# Substitutions in a minibinder against Protease II

The target was Protease II from Enterobacteriaceae.

Target sequence: MGGMAITPDNTIMALAEDFLSRRQYGIRFRNLETGNWYPELLDNVEPSFVWANDSWTFYYVRKHPVTLLPYQVWRHAIGTPASQDKLIYEKKTIPITSACIKRPRSTM

Starting binder sequence: QNEFERFVREYRGLINLWLRVFGLSPSLRERFYELLRRKFEEKSSGEPKDEDFLIEVMKEFDDLIQ

This is the structural model for those sequences.
């Protein structure tokens, strides 16, 4: 399962595919004028996203690392490293109280 | 076109993405826009109504529908 979206100006395609073999989607971008792919990869995403009206700003959803449910909305500027993306919304999680200590994690 | 309608048009994609993904019935969608309009109108003239403003309203709404 995946998804595709094209910018309002029809110049860039976003493609979500399950590249990571761990039930995680990644999003890559293709310049439709040149046929070349932009170098960045947005990982650990839902296939839920939208282009902003400027055809350059992209909003996407990341999954919680434990629950795997939609968790955060991020903003990406095309052609920039994913490490520079802005977190714009994070769903609250149930806090861990001092009376509830998590068990040690098994190996990932 | 009034200032609120322009603001919603600018951020429509983000709002719709957020509403769809984080669990919205039609009634909750209506309640969100009612809150957003109220908060937009409460902000004084000259204060920026930008992405950060929208995010604060989203967080407030999420708290209200707990």
């Amino acid at each position: 399962m995946g998804g595709m979206a094209i910018t309002p100006d029809n110049t860039i395609m976003a493609l979500a595919e399950d590249f990571l073999s761990r039930r995680q989607y990644g999003i890559r971008f293709r310049n439709l004028e040149t046929g070349n792919w932009y170098p960045e990869l947005l990982d650990n995403v839902e296939p839920s996203f939208v282009w902003a009206n400027d055809s350059w700003t992209f909003y996407y959803v990341r999954k919680h690392p434990v629950t795997l449910l939609p968790y955060q909305v991020w903003r990406h500027a095309i052609g920039t490293p994913a490490s520079q993306d802005k977190l714009i919304y994070e769903k609250k999680t149930i806090p861990i109280t001092s009376a509830c200590i998590k068990r040690p994690r098994s190996t990932m | 076109q009034n200032e609120f309608e322009r603001f919603v048009r600018e951020y429509r994609g983000l709002i719709n993405l957020w509403l769809r993904v984080f669990g919205l019935s039609p009634s909750l969608r209506e309640r969100f826009y009612e809150l957003l309009r109220r908060k937009f109108e409460e902000k004084s003239s000259g204060e920026p109504k930008d992405e950060d403003f929208l995010i604060e309203v989203m967080k407030e709404f999420d708290d209200l529908i707990q």

None of these binders was made or assayed; all structures and binding effects are predictions.

## Mutant 1: p.Val21Ala + p.Lys59Gln

In the starting binder, the first parent, Val21 (helix 1) packed against target Val61 and Pro70, and Lys59 (helix 3) against target Tyr89. Against the parent, this mutant likely won on binding, and it became the new parent. Ala21 kept only Val61, Gln59 stayed on Tyr89, and binder Glu51 traded a salt bridge with target Lys86 for packing on target Tyr59. These changes did not clearly explain the gain.

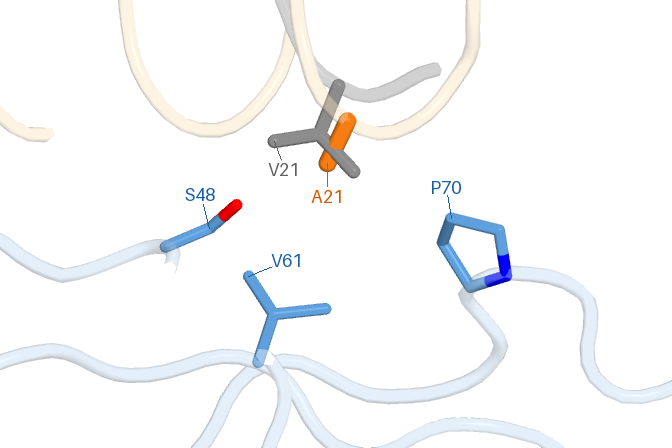
p.Val21Ala (old side chain gray, new orange) beside target Ser48, Val61 and Pro70 (blue). Each close-up shows one of several predicted models, with close polar atoms joined by dashes; only those that persist from model to model count as bonds in the text.

## Mutant 2: p.Phe22Met + p.Gln59Arg

Binder Phe22 (helix 1) spanned target Pro70, Tyr71, Val73, Tyr89 and Lys91, while Gln59 rested on Tyr89. In the model, the pair made the binder about as sticky as before, so the parent stayed. Met22 retained Tyr89 and Lys91, and Arg59 only grazed the target. Binder Glu51 regained its salt bridge to target Lys86, perhaps offsetting the losses.

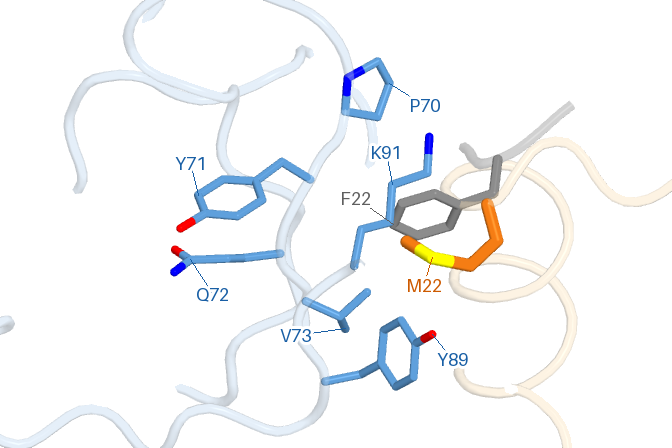
p.Phe22Met with target Pro70, Tyr71, Val73, Tyr89 and Lys91.

## Mutant 3: p.Arg9Ser + p.Gly13Glu + p.Leu17Tyr + p.Phe22Met

Along binder helix 1, Arg9 and Gly13 brushed target Asn53 and Val50, respectively. Leu17 sat on target Ser48, Phe49, Val50, Tyr59 and Val61, and Phe22 covered its broad patch. Introducing these substitutions sharply decreased predicted affinity. Tyr17 hydrogen-bonded to the target backbone but left Tyr59, Met22 held only Tyr89, and binder Ala21 lost target Val61. The bulkier ring may have disturbed neighboring packing.

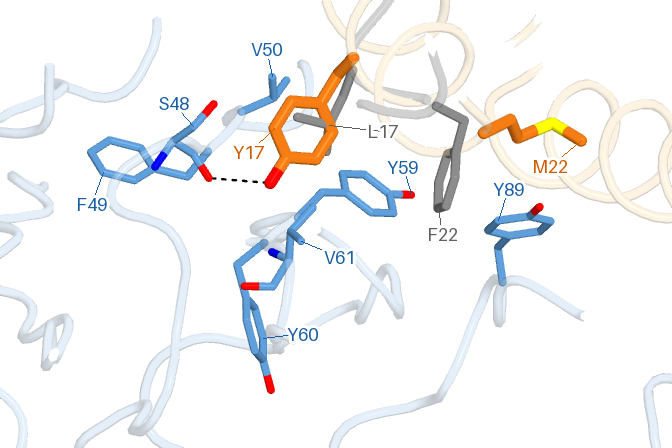
p.Leu17Tyr and p.Phe22Met with target Ser48, Tyr59, Val61 and Tyr89.

## Mutant 4: p.Leu17Phe + p.Phe22Leu + p.Glu51Tyr + p.Gln59Ile

Binder Leu17 and Phe22 held their largely hydrophobic patches, and Gln59 touched target Tyr89. Glu51 (helix 3) hydrogen-bonded to target Tyr59 and paired with target Arg75. The predicted effect on binding was strongly unfavorable. The binder shifted, Phe17 and Leu22 covered less of the target, and Tyr51 touched only target Ala52. Losing both packing and a charge pair probably contributed.

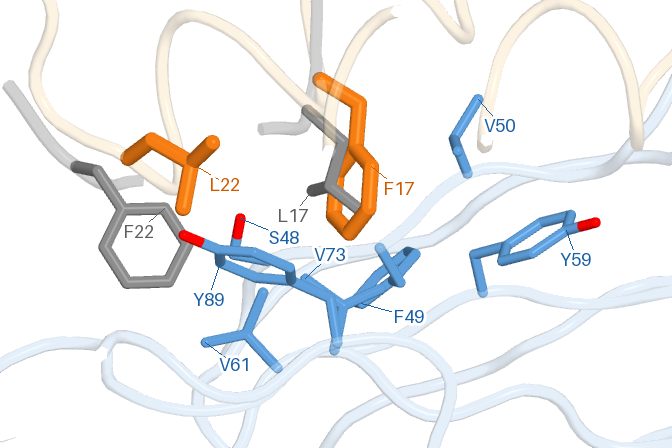
p.Leu17Phe and p.Phe22Leu with target Ser48, Val50, Val61 and Tyr89.

## Mutant 5: p.Asn2Ser + p.Gly13Asn

Binder Asn2, in a loop, had no stable contact, and Gly13 skimmed target Val50. Benchmarked against the parent, this mutant ranked higher for predicted binding and replaced it. Asn13 packed on Val50 and hydrogen-bonded to the backbone of target Trp51, while Ser2 stayed clear. An amide meeting an exposed strand backbone plausibly helped, although it was not tried alone.

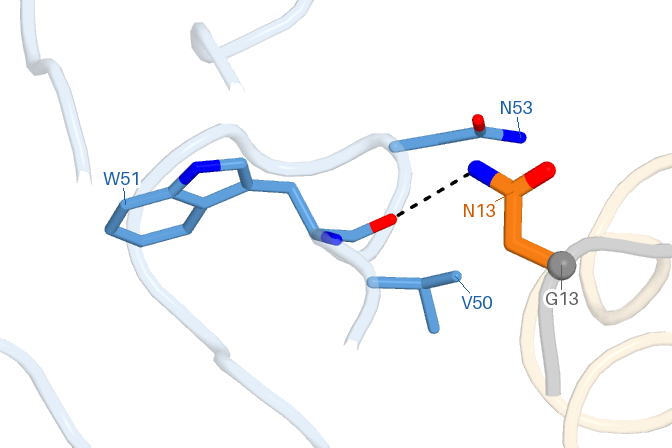
p.Gly13Asn with target Val50, Trp51 and Asn53.

## Mutant 6: p.Arg9Glu + p.Phe22Leu

Binder Arg9 made a backbone hydrogen bond with target Asn53, and Phe22 lay between target Pro70 and Lys91. Against the parent, the pair likely lost heavily on binding. Glu9 dropped the bond, Leu22 reached only target Tyr89, and binder Asp62 lost its links to target Lys91 and Lys92. Leucine may have covered this wide surface less well than a flat ring.

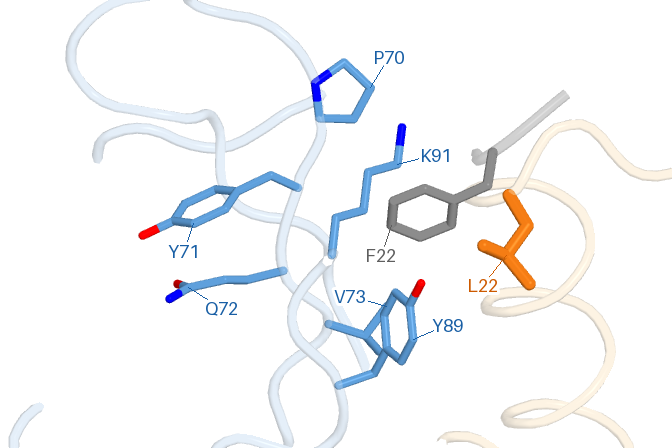
p.Phe22Leu with target Pro70, Tyr71, Val73, Tyr89 and Lys91.

## Mutant 7: p.Arg9Leu + p.Tyr11Asp + p.Phe22Glu + p.Asp52Glu

Binder Arg9 bonded to target Asn53, Tyr11 (helix 1) grazed target Tyr59, Phe22 filled its patch, and Asp52 (helix 3) paired with target Lys86. These substitutions rendered the modelled binder far less sticky. Leu9, Asp11 and Glu52 made no lasting contacts. Glu22 hydrogen-bonded to target Tyr89 and paired with target Lys91, apparently too little to repay the lost interactions.

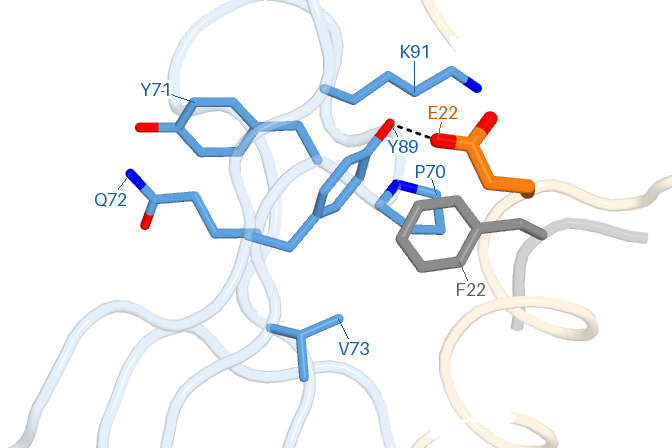
p.Phe22Glu with target Pro70, Val73, Tyr89 and Lys91.

## Mutant 8: p.Glu47Ser + p.Asp62Asn

Binder Glu47 lay in a loop without steady contact. Asp62 (helix 3) formed a salt bridge with target Lys91 and a hydrogen bond to the target Lys92 backbone. Introducing the pair decreased predicted affinity. Ser47 remained free, and Asn62 kept neither interaction, suggesting that negative charge suited this lysine-bearing loop.

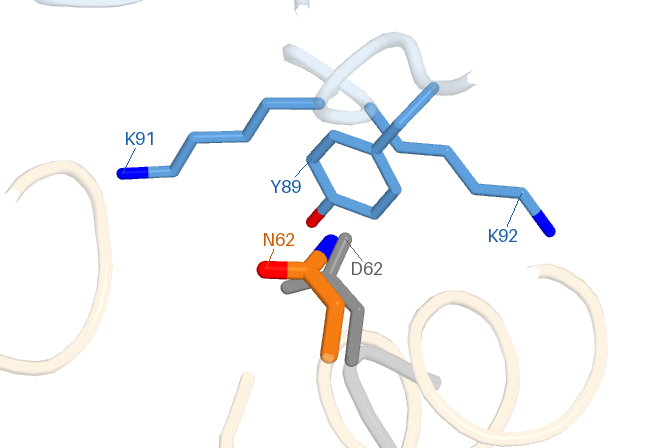
p.Asp62Asn with target Tyr89, Lys91 and Lys92.

## Mutant 9: p.Asn13Thr + p.Ile55Leu

Binder Asn13 engaged target Val50 and Trp51, and Ile55 (helix 3) packed on target Ile88. For binding, the computed verdict was strongly unfavorable. Yet Thr13 preserved both interactions, and Leu55 added target Tyr89. Binder Glu10 lost a backbone hydrogen bond with target Asn53, but the contacts hardly explained so large a drop.

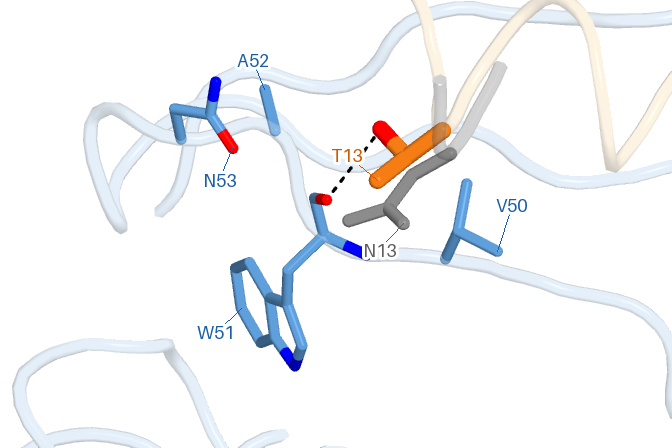
p.Asn13Thr with target Val50, Trp51 and Asn53.

## Mutant 10: p.Leu17Ile + p.Gln59Ile

Binder Leu17 occupied its patch around target Val50. Gln59 packed on target Tyr89 and hydrogen-bonded to the target Glu90 backbone. Benchmarked against the parent, this mutant ranked far lower for predicted binding. Ile17 lost target Tyr59, and Ile59 lost the hydrogen bond. Isoleucine branches close to the backbone and favors helices less, which may have mattered at either site.

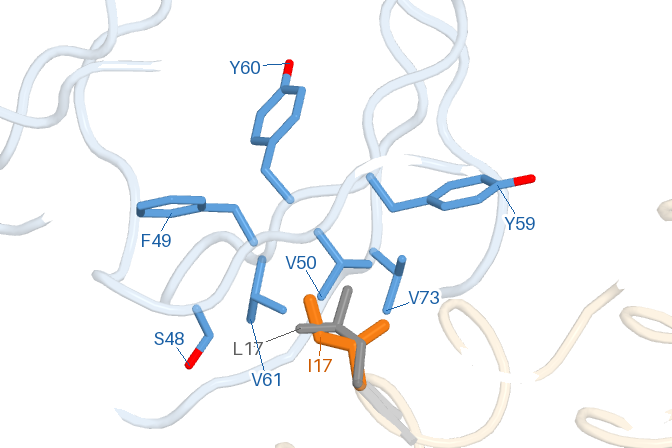
p.Leu17Ile with target Ser48, Phe49, Val50, Tyr59 and Val61.

## Mutant 11: p.Leu17Trp + p.Asp62Tyr

Binder Leu17 lay across the target strands, while Asp62 held target Lys91 and Lys92. Against the parent, the pair likely lost on binding. Trp17 spread to target Tyr60 and Val73, but binder Asn13 lost its contacts, and Tyr62 merely packed on target Tyr89. Extra bulk apparently did not compensate for the missing polar links.

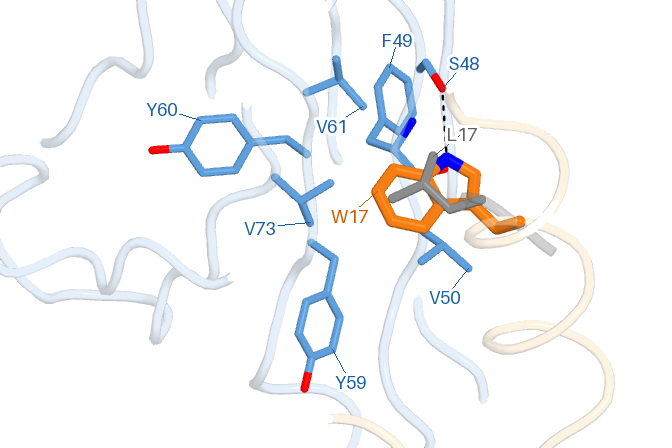
p.Leu17Trp with target Ser48, Val50, Tyr59, Tyr60 and Val73.

## Mutant 12: p.Leu14Met + p.Ile55Met

Binder Leu14 (helix 1) touched target Tyr59 and Ile88, and Ile55 shared Ile88. The pair left the modelled binder roughly as sticky as the parent, which was kept. Both methionines preserved those contacts, and Met55 also reached target Lys86. Flexible hydrophobic side chains seemed acceptable here.

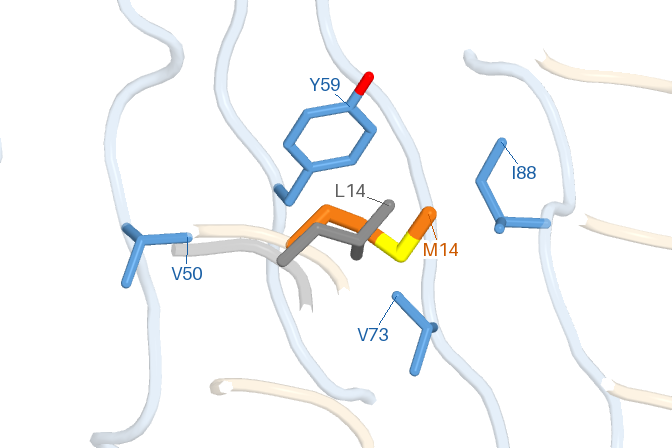
p.Leu14Met with target Tyr59 and Ile88.

## Mutant 13: p.Leu17His + p.Glu51Trp

Binder Leu17 supplied central packing, and Glu51 held target Tyr59 and Arg75. Introducing the pair greatly decreased predicted affinity. No reliable binding arrangement emerged, so new contacts could not be assigned. Putting a polar ring on a hydrophobic patch and removing a salt-bridging acid could each have been costly.

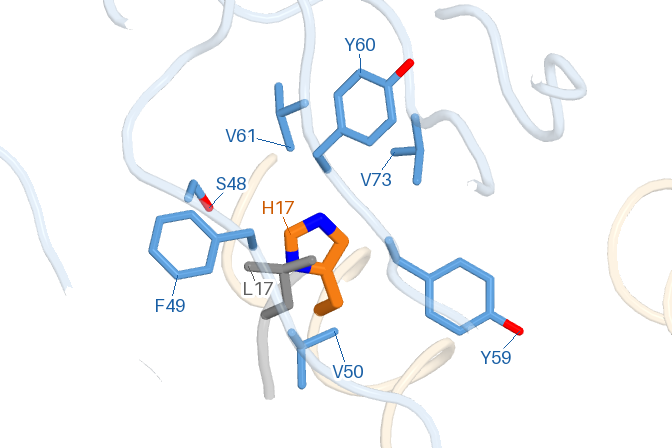
p.Leu17His with target Phe49, Val50, Tyr59 and Val61.

## Mutant 14: p.Glu10Gln + p.Leu17Phe + p.Ala21Val + p.Gln59Lys

Binder Glu10 (helix 1) made a backbone hydrogen bond with target Asn53. Leu17 and Ala21 shared target Val61, and Gln59 engaged target Tyr89 and Glu90. The predicted effect on binding was about neutral, and the parent stayed. The binder shifted: Phe17 added target Tyr60 and Val73, and Lys59 bonded to the target Ile88 backbone, but binder Asn13 disengaged. Gains and losses may have balanced, so an aromatic at binder position 17 was not always ruinous.

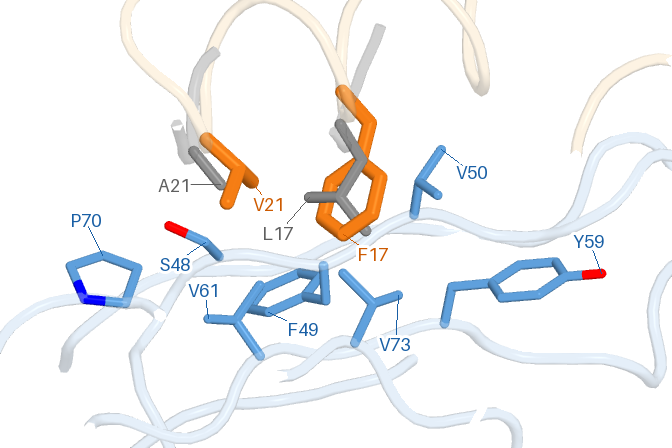
p.Leu17Phe and p.Ala21Val with target Val50, Tyr59, Val61 and Val73.

## Mutant 15: p.Glu30Ser + p.Gln66Asn

Binder Glu30 (helix 2) had no persistent contact, and the terminal Gln66 brushed target Lys91 and Lys92. Benchmarked against the parent, this mutant ranked about equally for predicted binding and was not adopted. Ser30 stayed clear, and Asn66 skimmed target Lys91 and Ile94, consistent with both positions being peripheral.

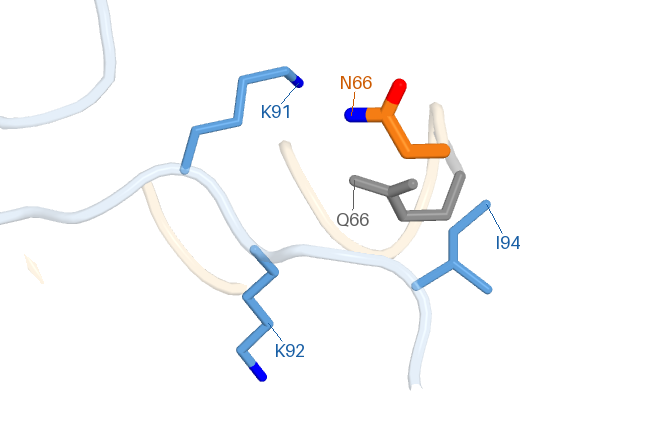
p.Gln66Asn with target Lys91, Lys92 and Ile94.

## Mutant 16: p.Asn13Phe + p.Phe22Tyr + p.Asp52Gln + p.Ile55Gly

Binder Asn13 bonded to target Trp51, Phe22 covered its patch, Asp52 paired with target Lys86, and Ile55 met target Ile88. Against the parent, this mutant likely lost on binding. Phe13 lacked the hydrogen bond, Tyr22 kept only target Lys91, and Gln52 and Gly55 made just glancing contact. The cost may have been spread over all these sites.

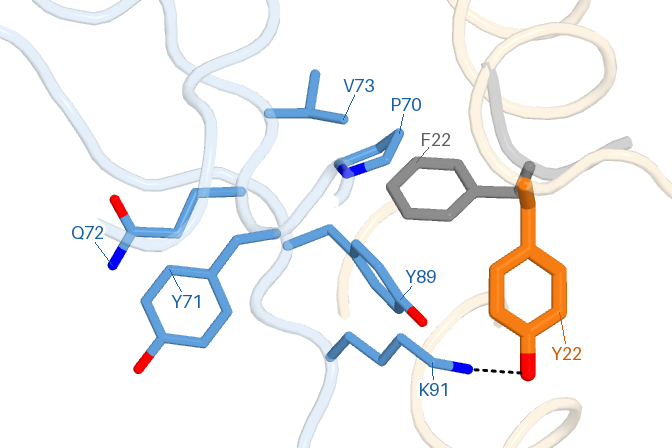
p.Phe22Tyr with target Pro70, Tyr71, Val73, Tyr89 and Lys91.

## Mutant 17: p.Leu19Phe + p.Ser45Pro + p.Ile55Ala + p.Glu56Gln

Binder Ile55 packed on target Ile88, whereas Leu19 (helix 1), Ser45 (loop) and Glu56 (helix 3) had no steady contacts. Together, the substitutions rendered the modelled binder stickier, and it became the parent. Ala55 kept Ile88, and the other new residues stayed off the target. Binder Met58 gained Ile88, and Phe22 added target Val61 and Gln72, although Asp62 lost its salt bridge. Small, helix-favoring alanine may have allowed closer packing, but its contribution was not isolated.

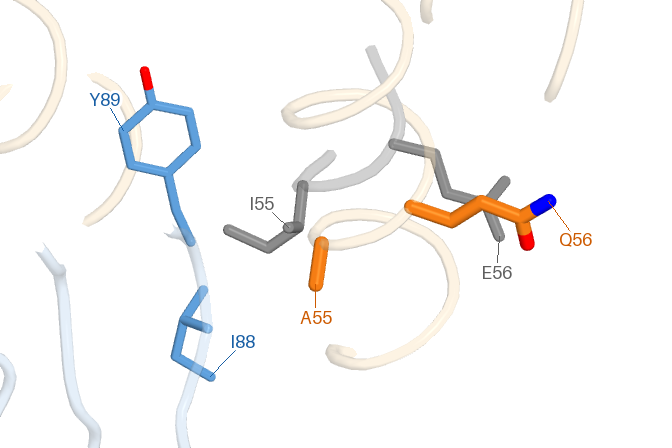
p.Ile55Ala and p.Glu56Gln with target Ile88 and Tyr89.

## Mutant 18: p.Tyr11Leu + p.Met58Gln

Binder Tyr11 grazed target Tyr59, and Met58 (helix 3) lay on target Ile88 and Tyr89. Introducing the pair decreased predicted affinity. Leu11 remained marginal, while Gln58 lost Ile88, as did binder Leu14 and Ala55. A polar amide probably suited this hydrophobic cluster poorly.

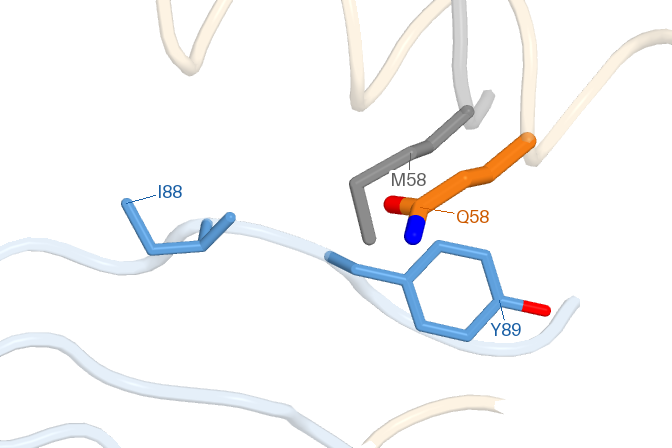
p.Met58Gln with target Ile88 and Tyr89.

## The resulting design

Mutant 17, which also carried the substitutions of mutants 1 and 5, was the best design. Its predicted binding was far better than the starting binder's, and its interface was modelled with confidence.

Final binder sequence: QSEFERFVREYRNLINLWFRAFGLSPSLRERFYELLRRKFEEKSPGEPKDEDFLAQVMQEFDDLIQ

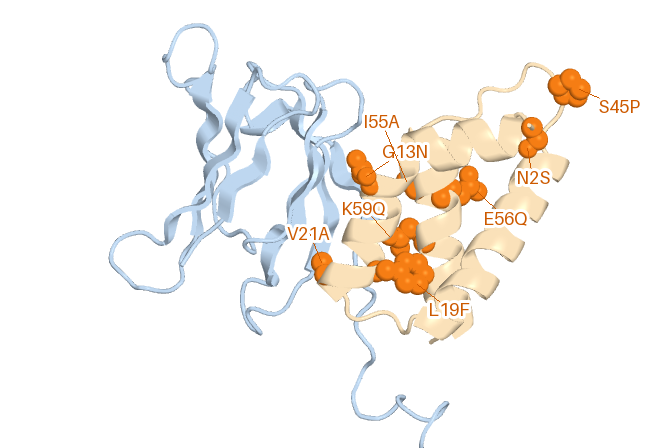
The final complex, with the target pale blue, the binder pale orange and side chains differing from the start as orange spheres.

## What the predictions favored

Because substitutions were always combined, these preferences were inferred. The predictions favored hydrophobic packing from binder helices 1 and 3: Leu17 on target Val50, Tyr59 and Val61, Phe22 across target Pro70, Val73 and Tyr89, and Trp18 on Tyr89. Binder Leu14 (or methionine) and Met58 surrounded target Ile88, and alanine sufficed at binder positions 21 and 55.

Around this core, they favored polar partners: binder Asn13 and Gln59 for the target backbone at Trp51 and Glu90, and binder Arg9 beside target Asn53. Acidic binder Glu51, Asp52 and Asp62 suited target Arg75, Lys86 and the Lys91–Lys92 loop, respectively.

Changes to avoid were removing those acids, making binder position 58 polar, and replacing binder Leu17 or Phe22, which at best gave a tie. Additional contacts alone did not ensure better predicted binding.